# Nanobody substitutions against an AraC/XylS-type helix-turn-helix protein

The starting design is a nanobody (VHH) that rests all three CDR loops against a helical target, an HTH araC/xylS-type domain-containing protein from Peptoniphilaceae.

Target sequence: MNIIKAFNDTIDYIETVLDDEIDEKKVTHLSGYSYSMFSRLFSILTEITLSEYLRSRRLTEAAISLRDTDEKL

Starting nanobody: DVQLVESGGGLVHPGGSLRLSCAASGRTPMINVMGWFRQAPGKDREFVAAIKLRDGSTYYADSVQGRFTISRDNDKNSVYLQMNSLKPEDTAVYYCAASRFVIPPSSEEIYVYWGRGTQVTVSS

Predicted starting complex, target first:
């Protein structure tokens, strides 16, 4: 399994569940690593922690949702 | 999705200069490296230059070292390639590329987002 492809596929999954709990078994299936090892390798490859990535992405999505709600009103 | 749009290509005489621009739009928070690749007709696409967006570290192919300079403007999600002392062998389509990963920055395989390319022609 190509580690680059596996990590990109796993990140794509995580992007679909930002507002939900991440299924750690699916992360293991897609990436080929335990969730804890995936998190460590994520930090090495991207130079940002998975926790900080998730927090930033969730805040961005929340801000977009508030803007879209205001436009509909 | 991330979209990359190149600009600044054109026709120039040998010894001349061009500045390429690449603007990233869409969901950019995971872009950590941006770079340039080029492809001449009948040849494989090759690495030209890359920059790490967080710290500004730059990487160059040997063939362009000292003549090309990559720079960034993180406020505009943009990178630039200043190309000086251009030679006919620099003629190619230049592609902007972006990666979630910072290592290895010269390897084409880490780049998941690609622009459509801009033509650079160095000719008399």
């Amino acid at each position: 399994m190509n580690i680059i492809k596996a990590f990109n596929d796993t990140i794509d999954y995580i992007e679909t569940v930002l507002d939900d709990e991440i299924d750690e078994k699916k992360v293991t299936h897609l990436s080929g690593y335990s969730y804890s090892m995936f998190s460590r390798l994520f930090s090495i490859l991207t130079e940002i922690t998975l926790s900080e990535y998730l927090r930033s992405r969730r805040l961005t999505e929340a801000a977009i949702s508030l803007r879209d709600t205001d436009e509909k009103l | 999705d991330v979209q990359l749009v190149e600009s600044g290509g054109g026709l120039v005489h040998p010894g001349g200069s061009l500045r390429l621009s690449c603007a990233a739009s869409g969901r950019t928070p995971m872009i950590n490296v941006m770079g340039w690749f080029r492809q001449a007709p009948g040849k494989d696409r090759e690495f030209v230059a890359a920059i790490k967006l967080r710290d500004g570290s730059t990487y160059y192919a040997d063939s362009v070292q000292g003549r090309f300079t990559i720079s960034r403007d993180n406020d505009k999600n943009s990178v630039y390639l200043q190309m000086n002392s251009l030679k006919p062998e620099d003629t190619a389509v230049y592609y902007c590329a972006a990666s979630r990963f910072v290592i290895p920055p010269s390897s084409e395989e880490i780049y998941v987002y690609w622009g459509r390319g801009t033509q650079v022609t160095v000719s008399s």

Residues are numbered sequentially along each chain, without an antibody numbering scheme. All structures and binding outcomes here are computed predictions, not measurements.

In the nanobody's CDR3, F101 lies against target I4, F7, N8, I11, L45 and T46. R100 reaches target N8, I11 and D12, while V102 forms a backbone hydrogen bond with target L45. From CDR2, K52 makes a salt bridge with target E47. In CDR1, M30 meets target F42, T46 and Y53, and R27 and P29 sit by target R57, with R27 also pairing with target E61.

Every substitution is in the nanobody, and each mutant is built from and compared with the best design so far.

## I103R

I103 in CDR3 only grazes target I44 and L45. What does arginine do in its place?

Result: The modelled interface deteriorates, and the starting design stays. R103 forms a salt bridge with target E47, but an exposed charge pair may not repay the cost of shedding water and ordering a long side chain.

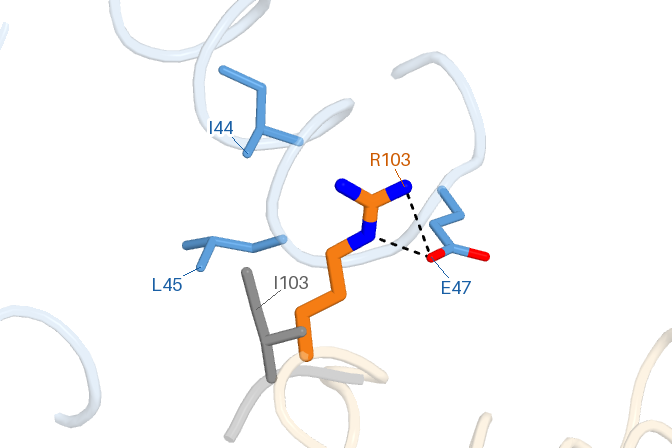
I103R near target I44, L45 and E47, with the old side chain gray, the new one orange and target residues blue. Only one of the repeated predictions is pictured each time, with dashes for its possible hydrogen bonds; the text counts only contacts that most of the models share.

## P29G, V33A and V112L

In CDR1, P29 leans on target R57 and V33 has no steady contact, while V112 in CDR3 brushes target N8. How does a mutant with glycine, alanine and leucine at these positions fare?

Result: It comes out ahead in the prediction and becomes the best design so far. G29 and A33 make no lasting contact, and L112 still only brushes N8. Elsewhere, nanobody M30 trades target F42 and T46 for E15, I110 reaches target I4, and D55 moves near the like charge of target E47. The loops seem to resettle, though no single substitution can be credited.

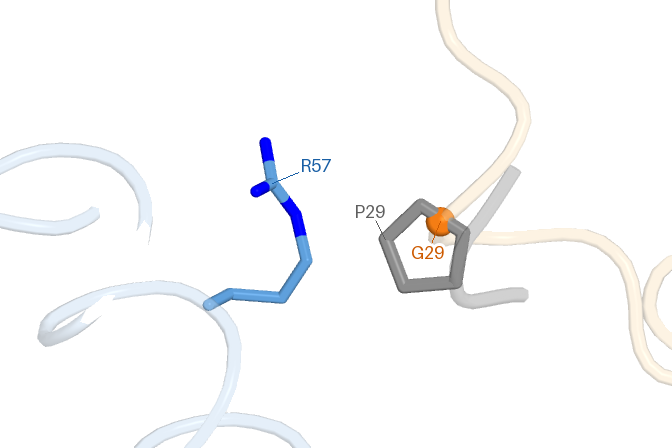
P29G beside target R57.

## R27M, N32D and R54K

R27 now pairs with target E15, close to the like charge of target R57. N32 lightly touches target T46, and R54 in CDR2 rests on target I48. What follows from changing all three?

Result: The mutant falls far behind, with no reliable placement predicted. Losing the salt bridge and adding an acid near an already acidic surface could both contribute.

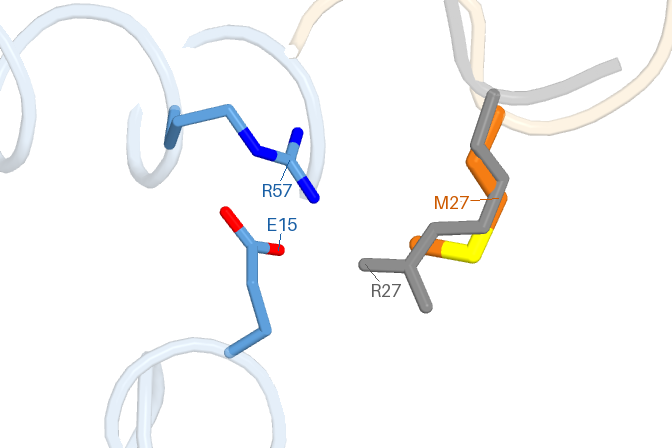
R27M with target E15 and R57.

## N32S, R100V and F101G

N32 skims target T46. R100 hydrogen-bonds to target N8, lies along I11 and pairs with D12, while F101 covers the hydrophobic patch around target F7 and L45. Can smaller residues serve?

Result: The modelled interface deteriorates sharply, and the nanobody's position becomes uncertain. Valine cannot form a salt bridge and glycine has no side chain to bury, so the mutant probably loses much of its CDR3 anchor.

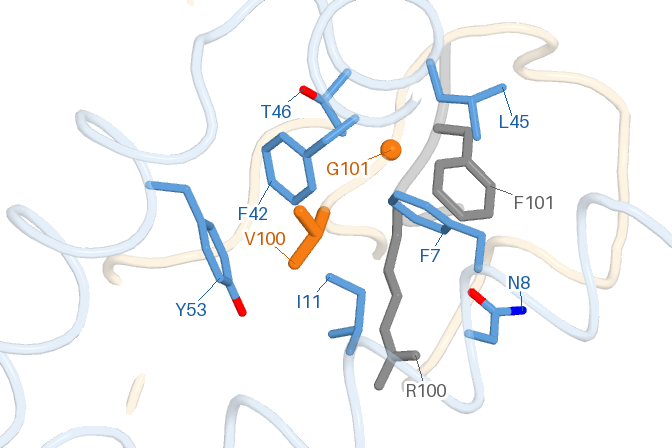
R100V and F101G among target residues including F7, N8, I11, L45 and T46.

## L112F

L112 makes only glancing contact with target N8. How does an aromatic ring compare?

Result: It comes out behind in the prediction, so leucine stays. F112 lies against target I4, K5 and N8, and this wider contact does not explain the setback. The ring may be awkward to accommodate at the edge of the site.

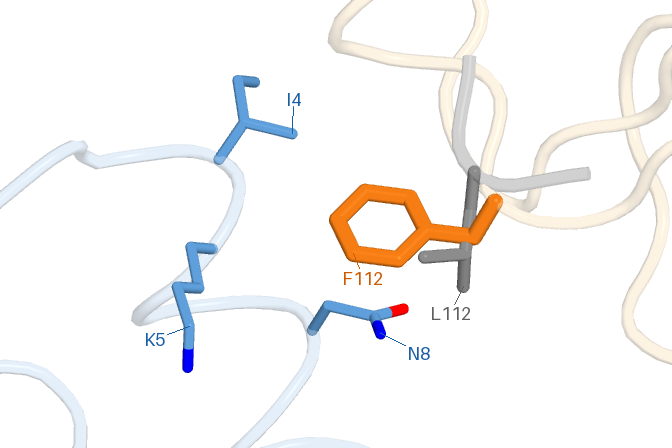
L112F facing target I4, K5 and N8.

## K52N and I103R

K52 holds a salt bridge with target E47, and I103 now rests against the same glutamate. What if position 52 loses its positive charge and position 103 gains one?

Result: The modelled interface deteriorates. N52 hydrogen-bonds to E47, while R103 takes over the salt bridge and adds a backbone hydrogen bond with target L45. A charge supplied from CDR3 apparently does not replace the one from CDR2.

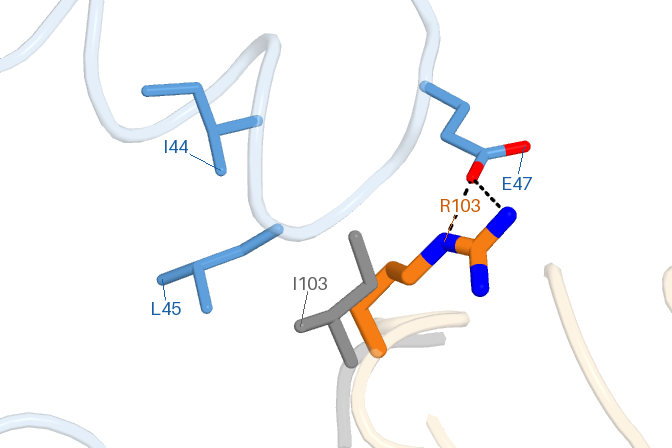
I103R with target I44, L45 and E47.

## V102A

V102 bonds to target L45 through its backbone and lies against target T46 and E47. What happens when it shrinks to alanine?

Result: The prediction is essentially unchanged, and valine is retained. A102 keeps the backbone bond and the E47 contact but loses T46, while neighboring I103 settles against target I44 and L45. The backbone seems to do much of the work here.

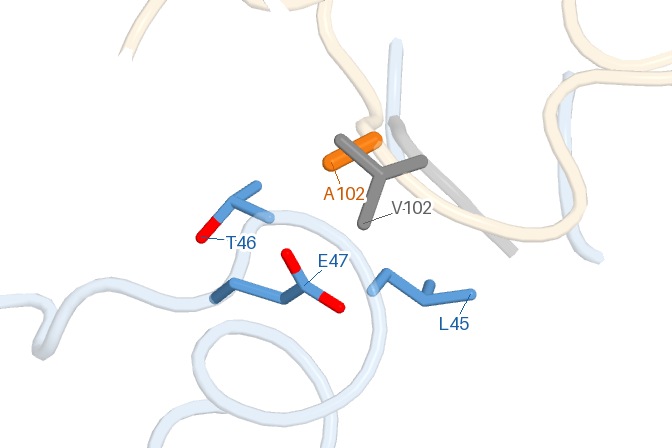
V102A alongside target L45, T46 and E47.

## R54Y

R54 lies against target I48. How does tyrosine perform there?

Result: The mutant comes out behind in the prediction. Y54 still meets I48, and nanobody D55 is no longer near the like charge of target E47, so the contacts offer no clear cause. Arginine's charge or flexibility may suit this acidic neighborhood better.

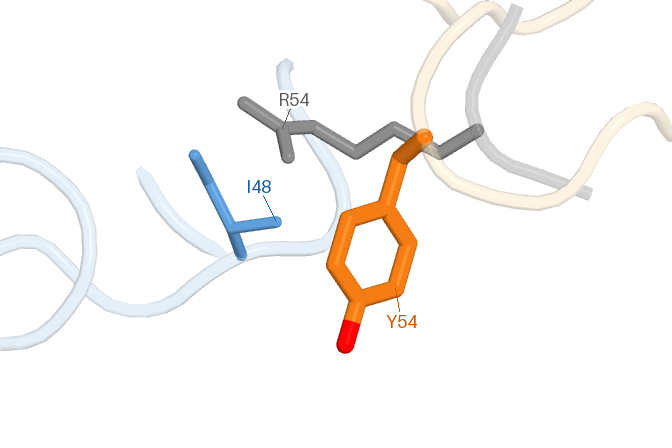
R54Y next to target I48.

## G29S, S57G and S99D

Nanobody G29, S57 and S99, in CDR1, CDR2 and CDR3 respectively, make no steady contact with the target. What is the effect of replacing them together?

Result: The modelled interface deteriorates badly, leaving no dependable binding arrangement. Lost contacts cannot account for it. Moving glycines may alter loop shape, and an aspartate beside R100 could disturb that residue's interactions.

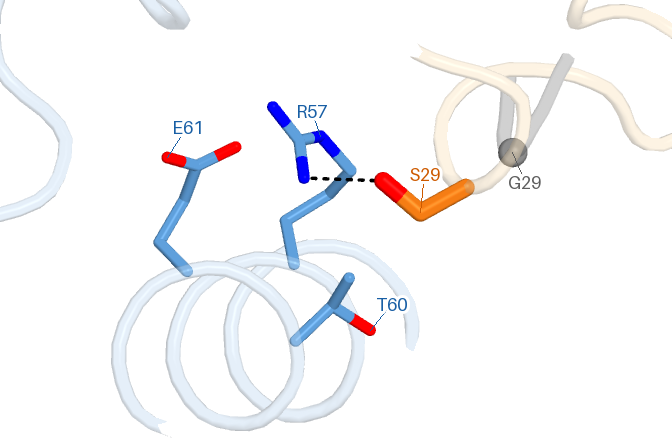
G29S near target R57, T60 and E61.

## V102Q

V102 sits against target T46 and E47, its backbone bonded to target L45. What does a longer, polar side chain do?

Result: Glutamine comes out behind in the prediction. It keeps the backbone bond and the E47 contact but loses T46. Alanine lost T46 without penalty, so glutamine's length or polarity is the likelier problem.

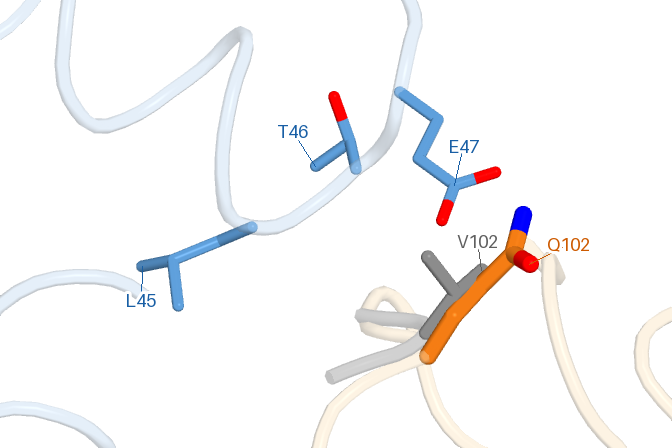
V102Q against target L45, T46 and E47.

## R54M and V102L

R54 contacts target I48, and V102 runs along target L45, T46 and E47. How do methionine and leucine fare as a pair?

Result: They fall far behind, and the prediction finds no convincing placement. Charge loss at 54 and crowding at 102 would both fit the earlier single substitutions, but their shares cannot be separated.

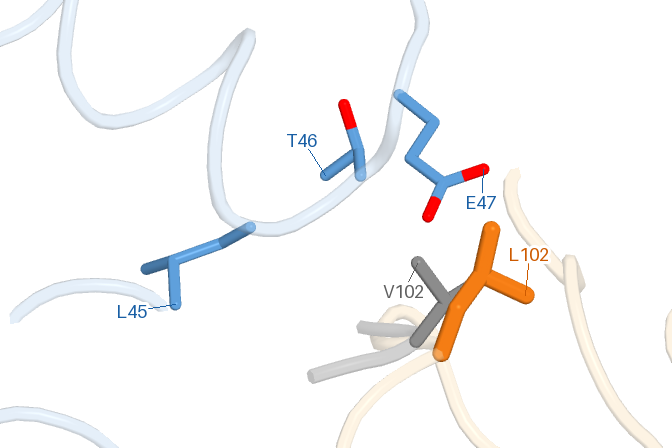
V102L with target L45, T46 and E47.

## R100M, I103T and L112V

R100 engages target N8, I11 and D12, I103 touches target E47, and L112 grazes target N8. What comes of this CDR3 combination?

Result: The modelled interface deteriorates severely, with no trustworthy docking position. Methionine can mimic arginine's hydrocarbon stem but not its charged tip, making the loss of the D12 salt bridge a plausible cause, although the other substitutions may contribute.

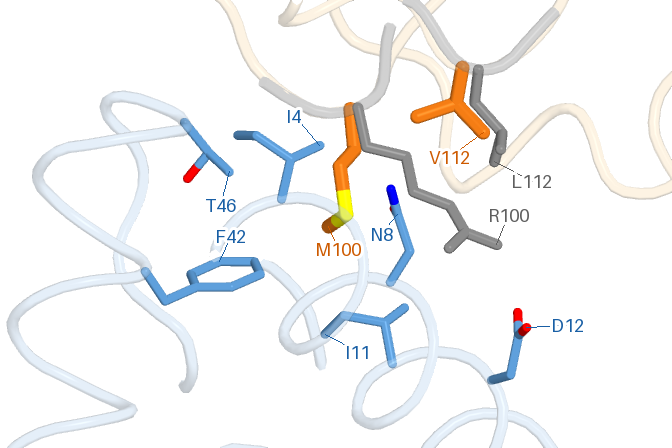
R100M and L112V near target residues including I4, N8, I11 and D12.

## I103R with G29, A33 and L112 in place

In the best design so far, I103 rests against target E47. How does arginine alone fare in this setting?

Result: The two come out about level in the prediction, and isoleucine stays. R103 lies against E47, forms a salt bridge with it and bonds to the backbone of target L45, for no net gain. This suggests that K52N caused the setback when the two substitutions were combined.

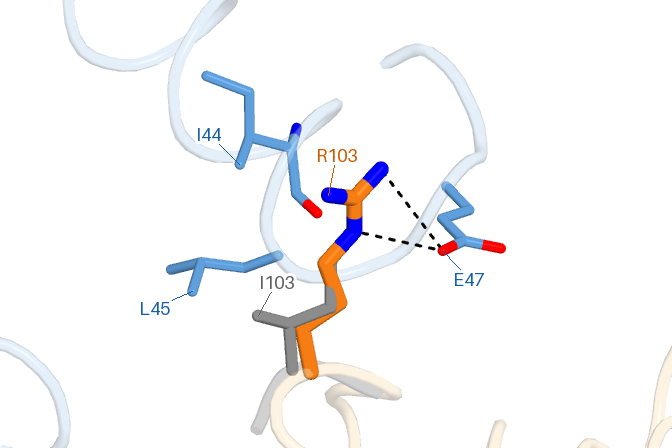
I103R beside target I44, L45 and E47.

## P104G

P104 in CDR3 has no steady target contact. What happens when rigid proline gives way to flexible glycine?

Result: The modelled interface improves, and P104G is carried forward. G104 makes no steady contact either, but nanobody I103 now meets target L45 while I110 leaves target I4. A freer backbone may let the preceding residues seat more comfortably.

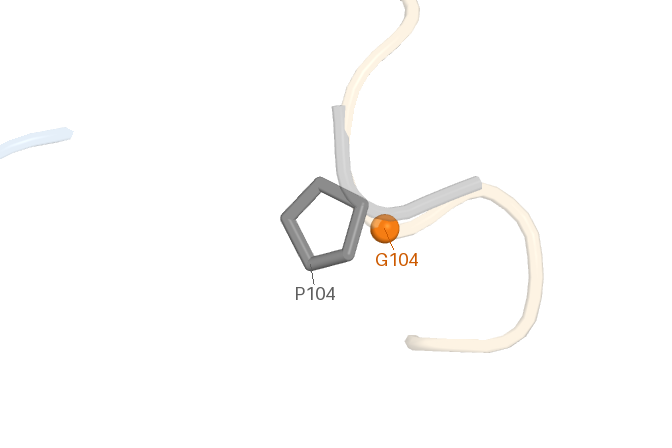
P104G, with no target residue close enough to be drawn.

## M30S and F101I

M30 touches target E15 and Y53, and F101 spreads over target I4, F7, N8, I11, L45 and T46. How do serine and isoleucine compare?

Result: The mutant comes out ahead in the prediction and is the new best design so far. S30 keeps Y53, and I101 keeps I4, F7 and L45. The shrinking footprint does not explain the gain, and neither substitution is tested alone, but a branched aliphatic residue appears sufficient for this hydrophobic patch.

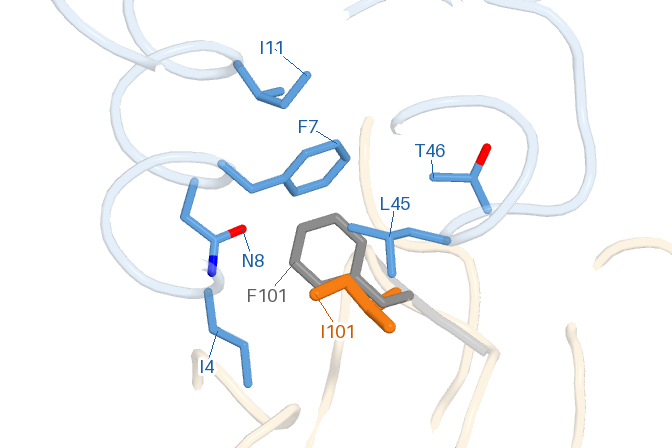
F101I among target I4, F7, N8, I11, L45 and T46.

## K52N and R100N

K52 pairs with target E47, and R100 pairs with target D12 while also contacting N8 and I11. Can asparagine stand in for both?

Result: The modelled interface deteriorates drastically, and no credible placement emerges. Asparagine is short and neutral, so the likely cause is the loss of charge pairing on both sides of the hydrophobic patch.

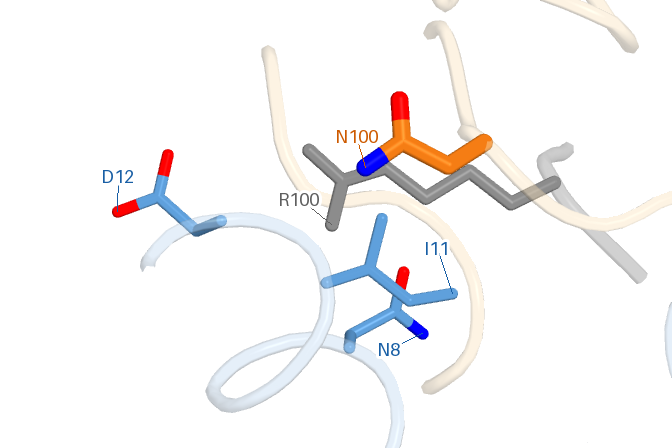
R100N near target N8, I11 and D12.

## N32L

N32 in CDR1 makes only faint contact with target T46. What does a nonpolar residue of similar size do?

Result: Leucine comes out ahead in the prediction and is kept. L32 sits firmly against T46, probably burying nonpolar surface better than the amide did. Nanobody R100 loses its hydrogen bond to the side chain of target N8, which suggests that bond is dispensable.

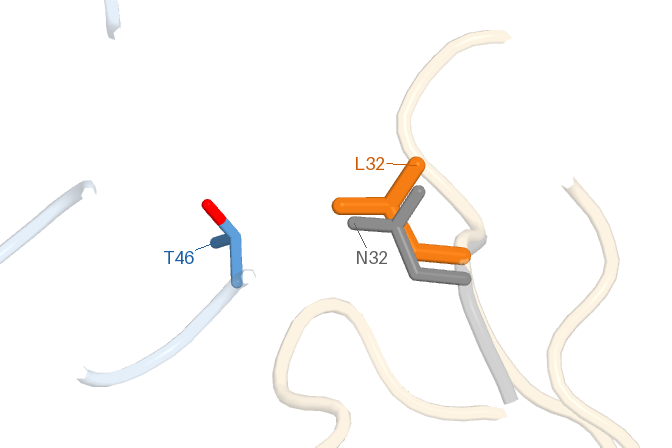
N32L next to target T46.

## S30N, K52W and V102T

S30 now touches target E15, K52 pairs with target E47, and V102 lines target L45, T46 and E47. How does the mutant with all three replaced fare?

Result: It falls far behind in the prediction. N30 shifts to target Y53, and W52 only skims E47. T102 adds hydrogen bonds to the backbone of L45 and T46, and R100 regains its bond to the N8 side chain. These gains may be outweighed by the lost salt bridge, though no substitution is isolated.

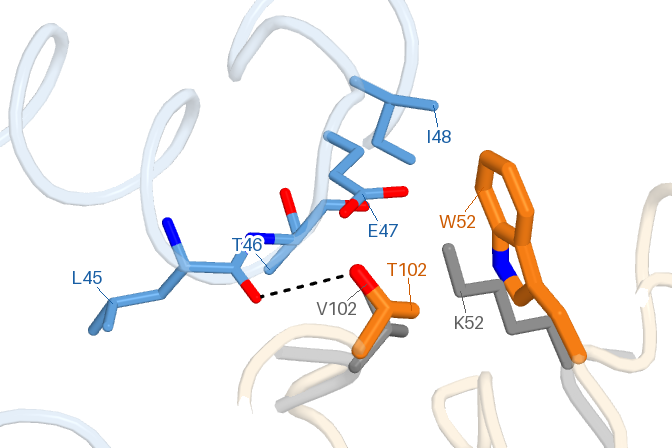
V102T and K52W with target L45, T46, E47 and I48.

## R54E and L112T

R54 rests on target I48 and now also forms a salt bridge with target E52, while L112 lies against target N8. What follows from a charge reversal at one site and a polar residue at the other?

Result: The modelled interface deteriorates steeply. E54 has no steady contact, although T112 and R100 each gain a hydrogen bond to N8. Repulsion from target E52 is a likely factor, and the loss of leucine's packing may add to it.

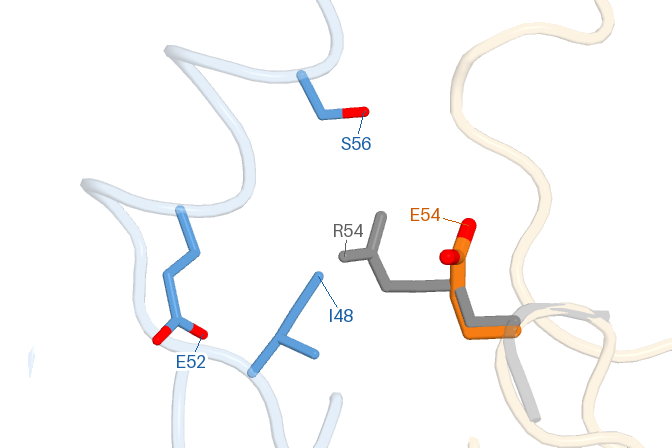
R54E near target I48, E52 and S56.

## The best design overall

The best design carries P29G, M30S, N32L, V33A, F101I, P104G and V112L. It comes out far ahead of the starting design in the prediction, with a confidently modelled interface.

Final nanobody: DVQLVESGGGLVHPGGSLRLSCAASGRTGSILAMGWFRQAPGKDREFVAAIKLRDGSTYYADSVQGRFTISRDNDKNSVYLQMNSLKPEDTAVYYCAASRIVIGPSSEEIYLYWGRGTQVTVSS

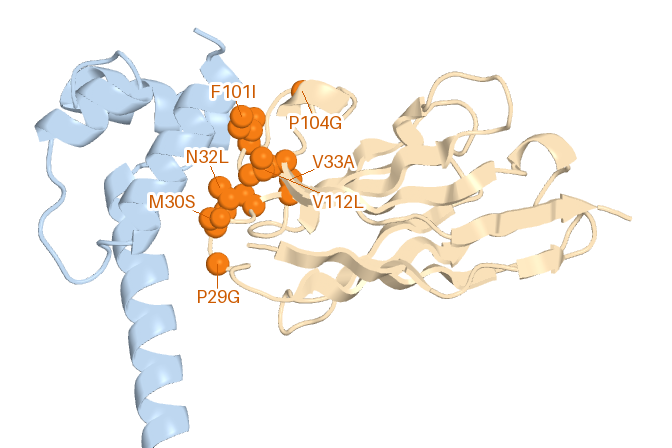
The whole final complex, with the target pale blue, the nanobody pale orange and side chains that differ from the start as orange spheres.

## What does this target want from a binder?

The predictions favor a hydrophobic center flanked by positive charges. Nanobody position 101 suits a sizeable nonpolar side chain, such as isoleucine, against target I4, F7 and L45. Position 102 suits a small nonpolar one, with its backbone bonded to target L45. Leucine at 32 covers target T46, isoleucine at 103 meets L45 and E47, and leucine at 112 rests on N8.

Around this center, nanobody R100 pairs with target D12, K52 with target E47, and R54 with target E52. Every mutant replacing one of these comes out behind, though usually alongside other substitutions. Glycine at 104 is favored, probably for loop shape. In CDR1, the backbone of G29 bonds to target R57 and S30 touches target E15, but both arrived with other changes.

The predictions argue against removing those positive charges, putting a long side chain at 102 or placing phenylalanine at 112. They also discourage adding contacts for their own sake, since extra hydrogen bonds and salt bridges repeatedly appear in mutants that fare no better.